# A minibinder against a Bifidobacteriaceae YbaK domain protein

The target is a YbaK/aminoacyl-tRNA synthetase-associated domain-containing protein from Bifidobacteriaceae, possibly a single domain of it. Its site consists mostly of loops, with hydrophobic side chains among many acidic ones.

Target sequence: MTLEILDWHDGDLLAKPVFDKLNALVAAGVPESKILGVTINTDEESDTDLWCPKYGIPFEITGNVVVVHTHKTRKAPPEFASAFVTADTRADLNGVVKHTLEVSKVSFAPIDAAVEATGMESGGMSPIGLPDGWPLLVDQHILSIPKLYLGSGIRPSKLVVDGSIFADIPGVQCVSALGRPRA

Starting minibinder, 65 residues: MLEGLSERNRRGIEFYIAVARRLRSKGNLKMFREVVEMLYEAFRKKEMSDEDIDEVLSAVGVKRR

All structures and binding changes described here are computed, and none is measured at the bench.

At the start, helix 1 of the binder lays F15, Y16 and V19 across a patch formed by target L13, I40, I154 and P156, while binder R22 and K26 pair with target aspartates. Helix 2 runs along target residues I40 to E45. Each candidate is made from the best design so far, called the parent.

## Helix 1 opposite target L13 and I40

The first candidate, with A to M at position 18 and V to A at position 19, is predicted to bind more avidly than the parent. Binder A18 has no steady contact, whereas M18 rests against target D12. Shortening binder V19 gives up most of its contact with target L13, and binder V35 now meets target I40. The smaller residue may let the helices settle closer, but neither substitution is tested alone. Both carry forward.

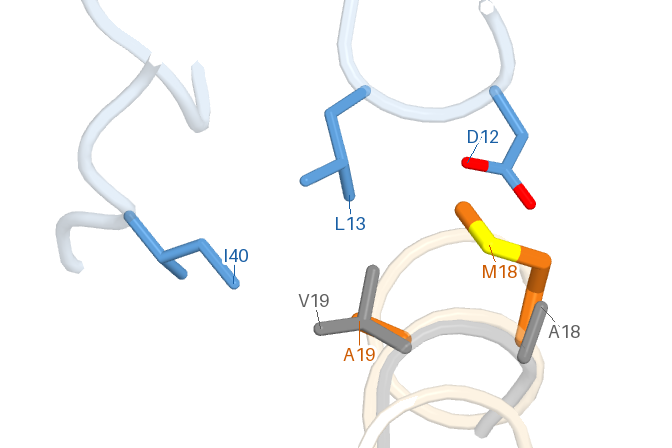
V to A at position 19 and A to M at position 18 near target D12, L13 and I40, with old side chains gray, new ones orange and target residues blue. Only one of the repeated predictions is pictured each time, with dashes for its possible hydrogen bonds; the description keeps to bonds found in a majority of the models.

F to I at position 15 with K to N at position 30 likely makes the binder far looser than the parent. Binder F15 nestles among target L13, I40, I154 and P156, while K30, on helix 2, only grazes target E4. The candidate cannot be placed reliably, and the lost ring is the more plausible cause.

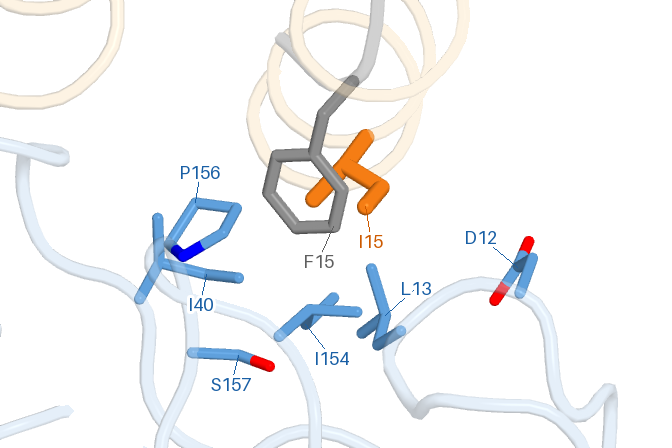
F to I at position 15, with target D12, L13, I40, I154, P156 and S157.

The next candidate combines F to V at position 15 with K to Q at position 26, and is modelled as much the weaker binder. No dependable binding mode emerges. Valine probably cannot span the patch that phenylalanine covers, and glutamine lacks the charge behind the salt bridge from binder K26 to target D10.

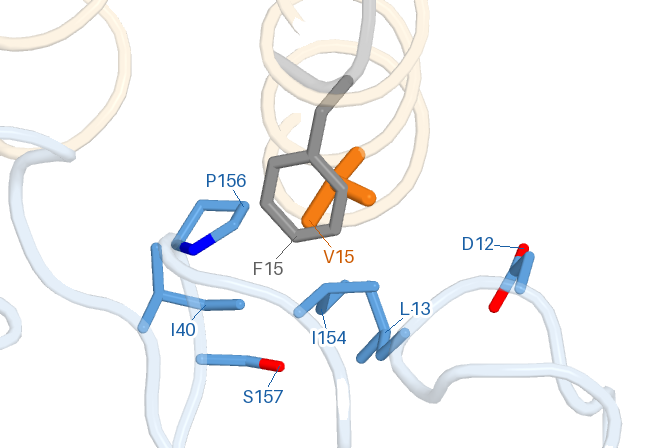
F to V at position 15, with target D12, L13, I40, I154, P156 and S157.

Carrying A to W at position 19 and L to M at position 23, the binder is expected to bind far worse than the parent. Tryptophan reaches target L6, L13 and I40, where alanine makes little contact, but position 23 loses its hold on target L6. Binder K26, N28 and V35 also part from target D10, E4 and I40, respectively. Despite some new contacts elsewhere, the bulky ring may wedge the surfaces apart.

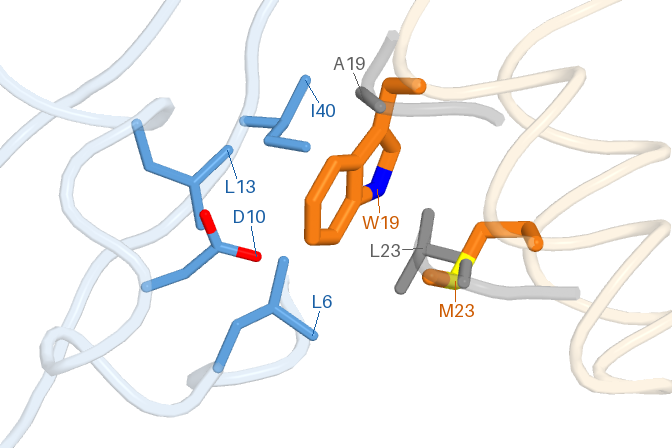
A to W at position 19 and L to M at position 23, with target L6, D10, L13 and I40.

F to Y at position 15 is a large predicted loss for binding. With just one added hydroxyl, the binder no longer has a credible placement. The hydrophobic patch around binder F15 may offer that group neither room nor a hydrogen-bond partner.

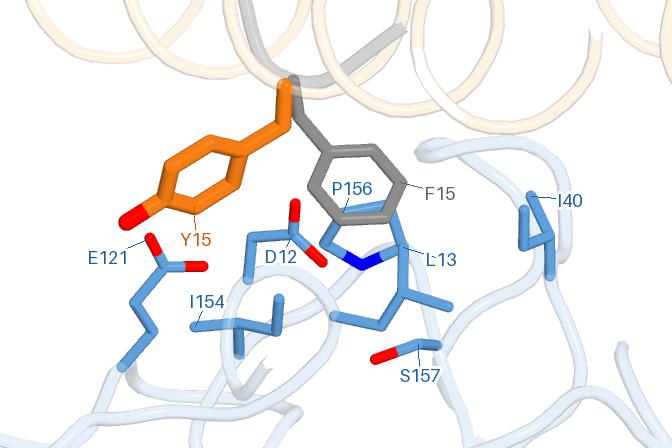
F to Y at position 15, laid onto the parent's pose, with target D12, L13, I40, E121, I154, P156 and S157.

## Both helices around target I40 to E45

With Y in place of E at position 41, the candidate is computed to underperform the parent by a wide margin. Binder E41, on helix 2, lies near the like-charged target E45, so replacing it might seem helpful. Yet tyrosine finds no steady partner, and the binder shifts, gaining some packing but losing the salt bridges from its R11 and K26 to target E121 and D10. The local contacts do not explain this shift.

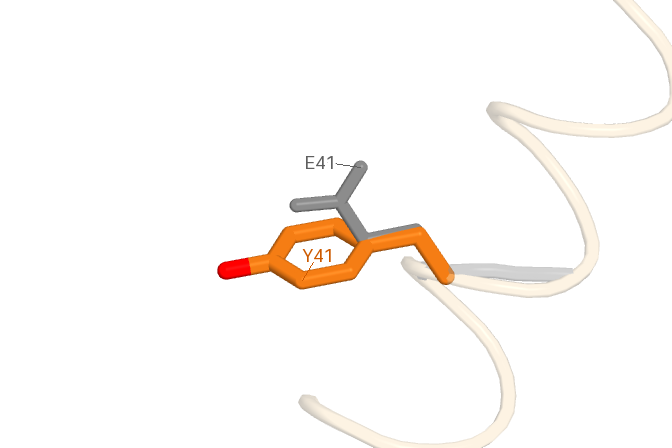
E to Y at position 41, with the parent laid onto the new pose and no target residue close enough to draw.

The candidate with R to P at position 11 and F to D at position 15 is likely to bind far less avidly than the parent. Its placement is uncertain. Proline cannot replace the salt bridge from binder R11 to target E121 and may disrupt helix 1, while aspartate would bring a charge to the hydrophobic patch.

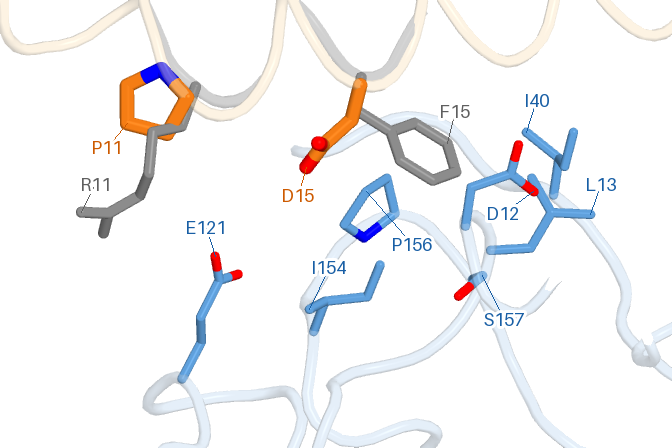
F to D at position 15 and R to P at position 11, laid onto the parent's pose, with target D12, L13, I40, E121, I154, P156 and S157.

F to N at position 15 is predicted to make a much looser binder. It adopts a different pose, in which asparagine hydrogen-bonds to the backbone of target N41 and touches target P156. That polar contact seems a poor exchange for the ring's packing against target L13, I40 and I154.

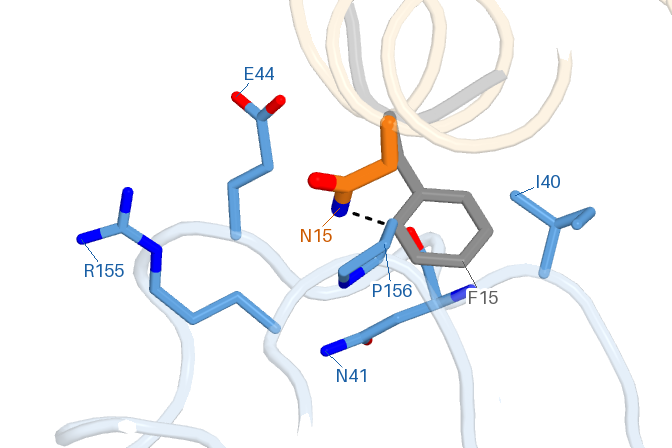
F to N at position 15, with the parent laid onto the new pose beside target I40, N41, E44, R155 and P156.

Built with F to Y at position 15 and M to F at position 31, the next candidate is modelled as by far the weaker binder. In the parent, M31 on helix 2 leans on target E4. The candidate has no trustworthy pose, so phenylalanine there evidently does not rescue tyrosine at position 15.

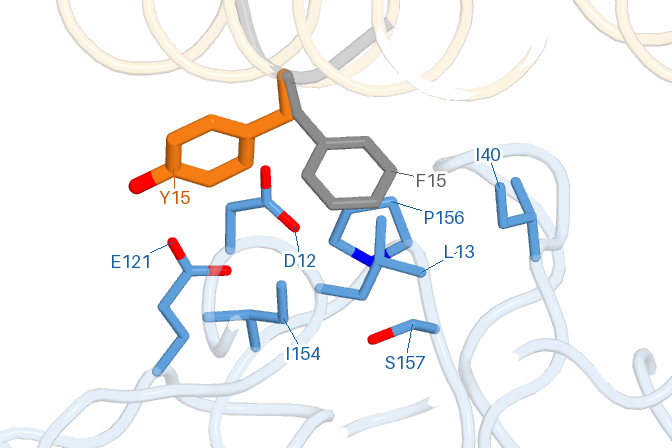
F to Y at position 15, laid onto the parent's pose, with target D12, L13, I40, E121, I154, P156 and S157.

Carrying Y to L at position 16 and M to H at position 38, the binder is expected to bind much worse than the parent. Binder Y16 hydrogen-bonds to the backbone of target N41 and D43, and binder M38 covers target I40, N41 and T42. Leucine cannot make those bonds, and histidine is more polar and less pliable than methionine. Either could explain why no clear placement emerges.

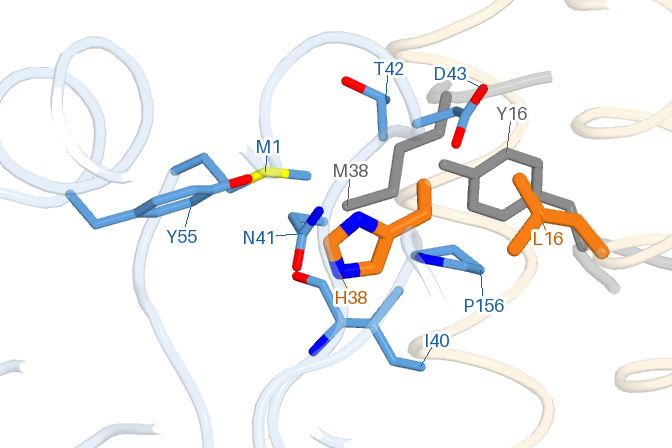
M to H at position 38 and Y to L at position 16, with target M1, I40, N41, T42, D43, Y55 and P156.

## Helix 1 and the target's acidic loops

R to H at position 11 with R to Q at position 22 is a predicted loss for binding. Histidine gives up the salt bridge to target E121. Glutamine trades bridges to target D10 and D12 for contact with target L6 and a hydrogen bond to the backbone of target D7. The binder shifts, and its Y16 loses its backbone bonds. The arginines may help align helix 1, though their roles are not separated here.

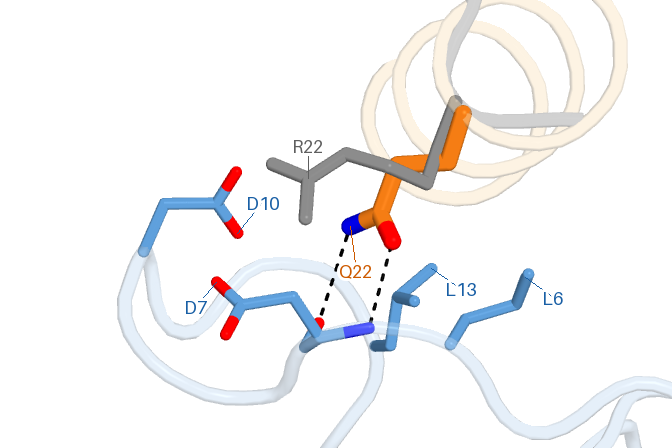
R to Q at position 22, with the parent laid onto the new pose beside target L6, D7, D10 and L13.

With M to Y at position 18, the candidate is computed to fall far short of the parent. Methionine lies against target D12, whereas the tyrosine variant cannot be positioned with confidence. A rigid ring may fit poorly where a flexible chain or the original alanine is accommodated.

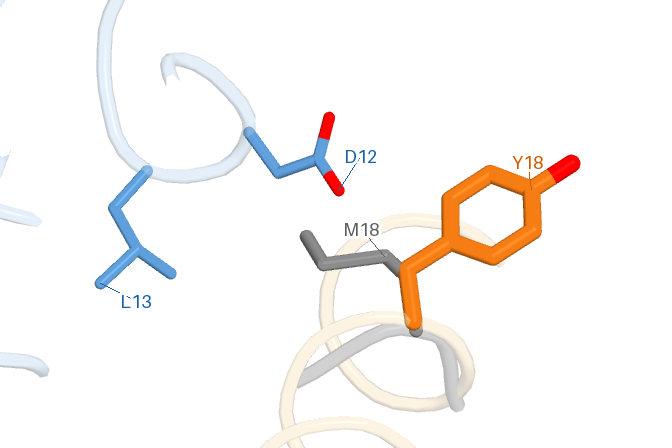
M to Y at position 18, with target D12 and L13.

The candidate with G to A at position 12 is predicted to bind far more avidly than the parent. Glycine makes no steady contact, but the added methyl group meets target D43. Binder K46 gains a salt bridge to that same aspartate, while binder R11 loses its bridge to target E121. Alanine probably fills a small gap and may also stabilize helix 1. This candidate becomes the parent.

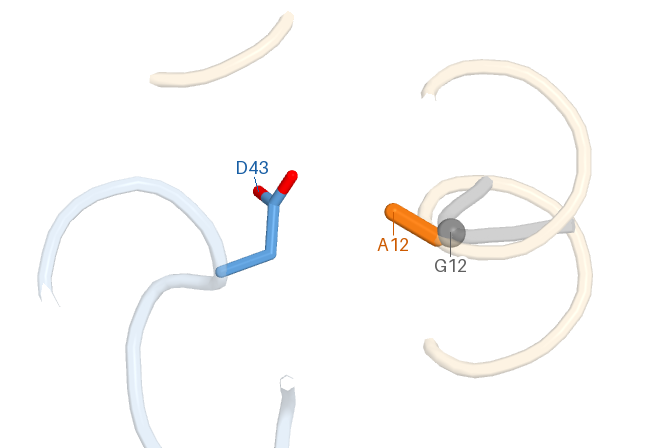
G to A at position 12, with target D43.

## The rim along the target's N-terminal segment

E to R at position 14 with E to V at position 34 likely makes the binder tighter than the parent. Position 14 has no steady contact before or after. At position 34, glutamate only brushes target M1 and T2, and valine only T2. The bridge from binder R11 to target E121 returns. Direct contacts explain little, but shedding negative charge may suit this acidic site. Both substitutions carry forward.

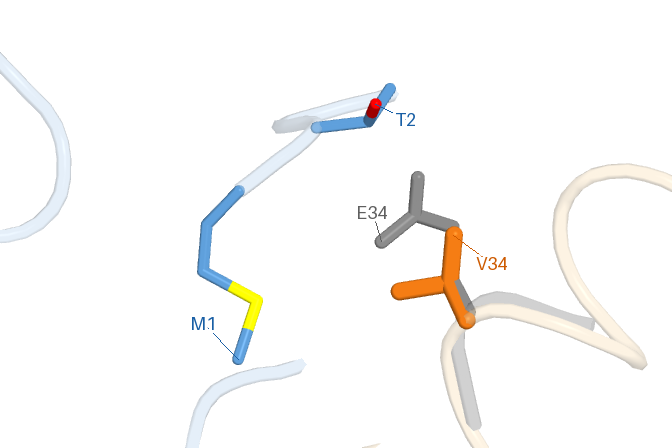
E to V at position 34, with target M1 and T2.

The candidate with R to Y at position 22 and K to L at position 30 is modelled as about as strong a binder as the parent. Tyrosine replaces the salt bridges to target D10 and D12 with a hydrogen bond to D10 and packing against target D10 and G11, perhaps an even trade. Leucine drops only glancing contacts with target T2 and E4. The parent is retained.

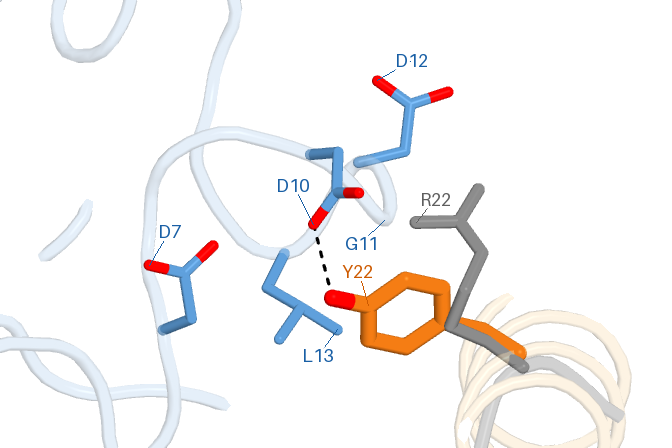
R to Y at position 22, with target D7, D10, G11, D12 and L13.

Carrying R to Q at position 22 and V to L at position 34, the binder is expected to bind far worse than the parent. Leucine reaches target M1, while glutamine again leaves target D10 and D12 for L6 and D7. The pose shifts, separating binder R8 and R11 from target R155 and E121. Both glutamine candidates shift, which implicates that substitution without isolating it.

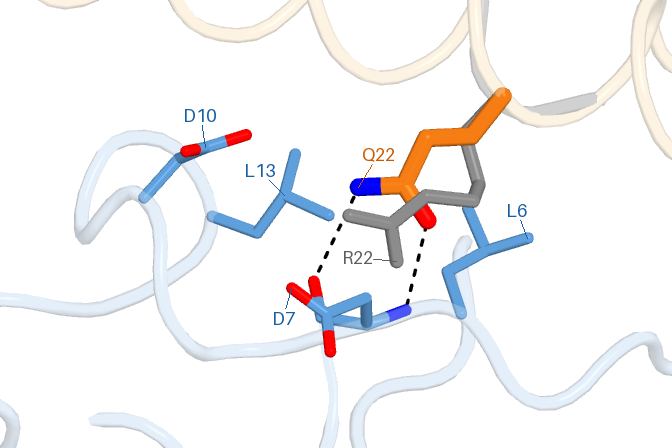
R to Q at position 22, with the parent laid onto the new pose beside target L6, D7, D10 and L13.

## The interface as a whole

The best design carries A12, R14, M18, A19 and V34 in place of the starting residues. It is predicted to bind far better than the start, with a confidently modelled interface.

Final sequence: MLEGLSERNRRAIRFYIMAARRLRSKGNLKMFRVVVEMLYEAFRKKEMSDEDIDEVLSAVGVKRR

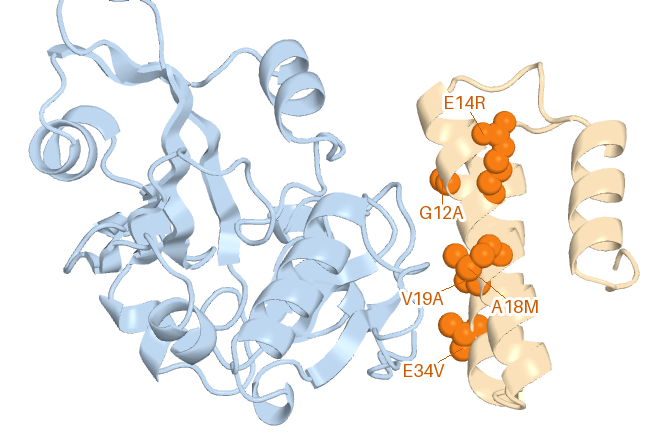
The final complex, with the target pale blue, the binder pale orange and side chains that differ from the start as orange spheres.

The predictions favor phenylalanine at binder position 15, against target L13, I40, I154 and P156. Every candidate replacing it fares far worse, even with tyrosine. They also favor keeping binder Y16 and M38 along target I40 to D43, though these are tested only together. Alanine at position 12 gives the one gain traceable to a single substitution, and flexible M18 with small A19 helps as a pair.

Around this core, the predictions favor basic binder residues facing acidic target loops: R11 toward E121, R22 and K26 toward D10, and K45 and K46 toward D43 to E45. Replacing the glutamates at positions 14 and 34 together also helps, and tyrosine appears tolerated at 22. The choices to avoid are tyrosine at 18 or 41 and, on evidence from paired substitutions, tryptophan at 19 and glutamine at 22.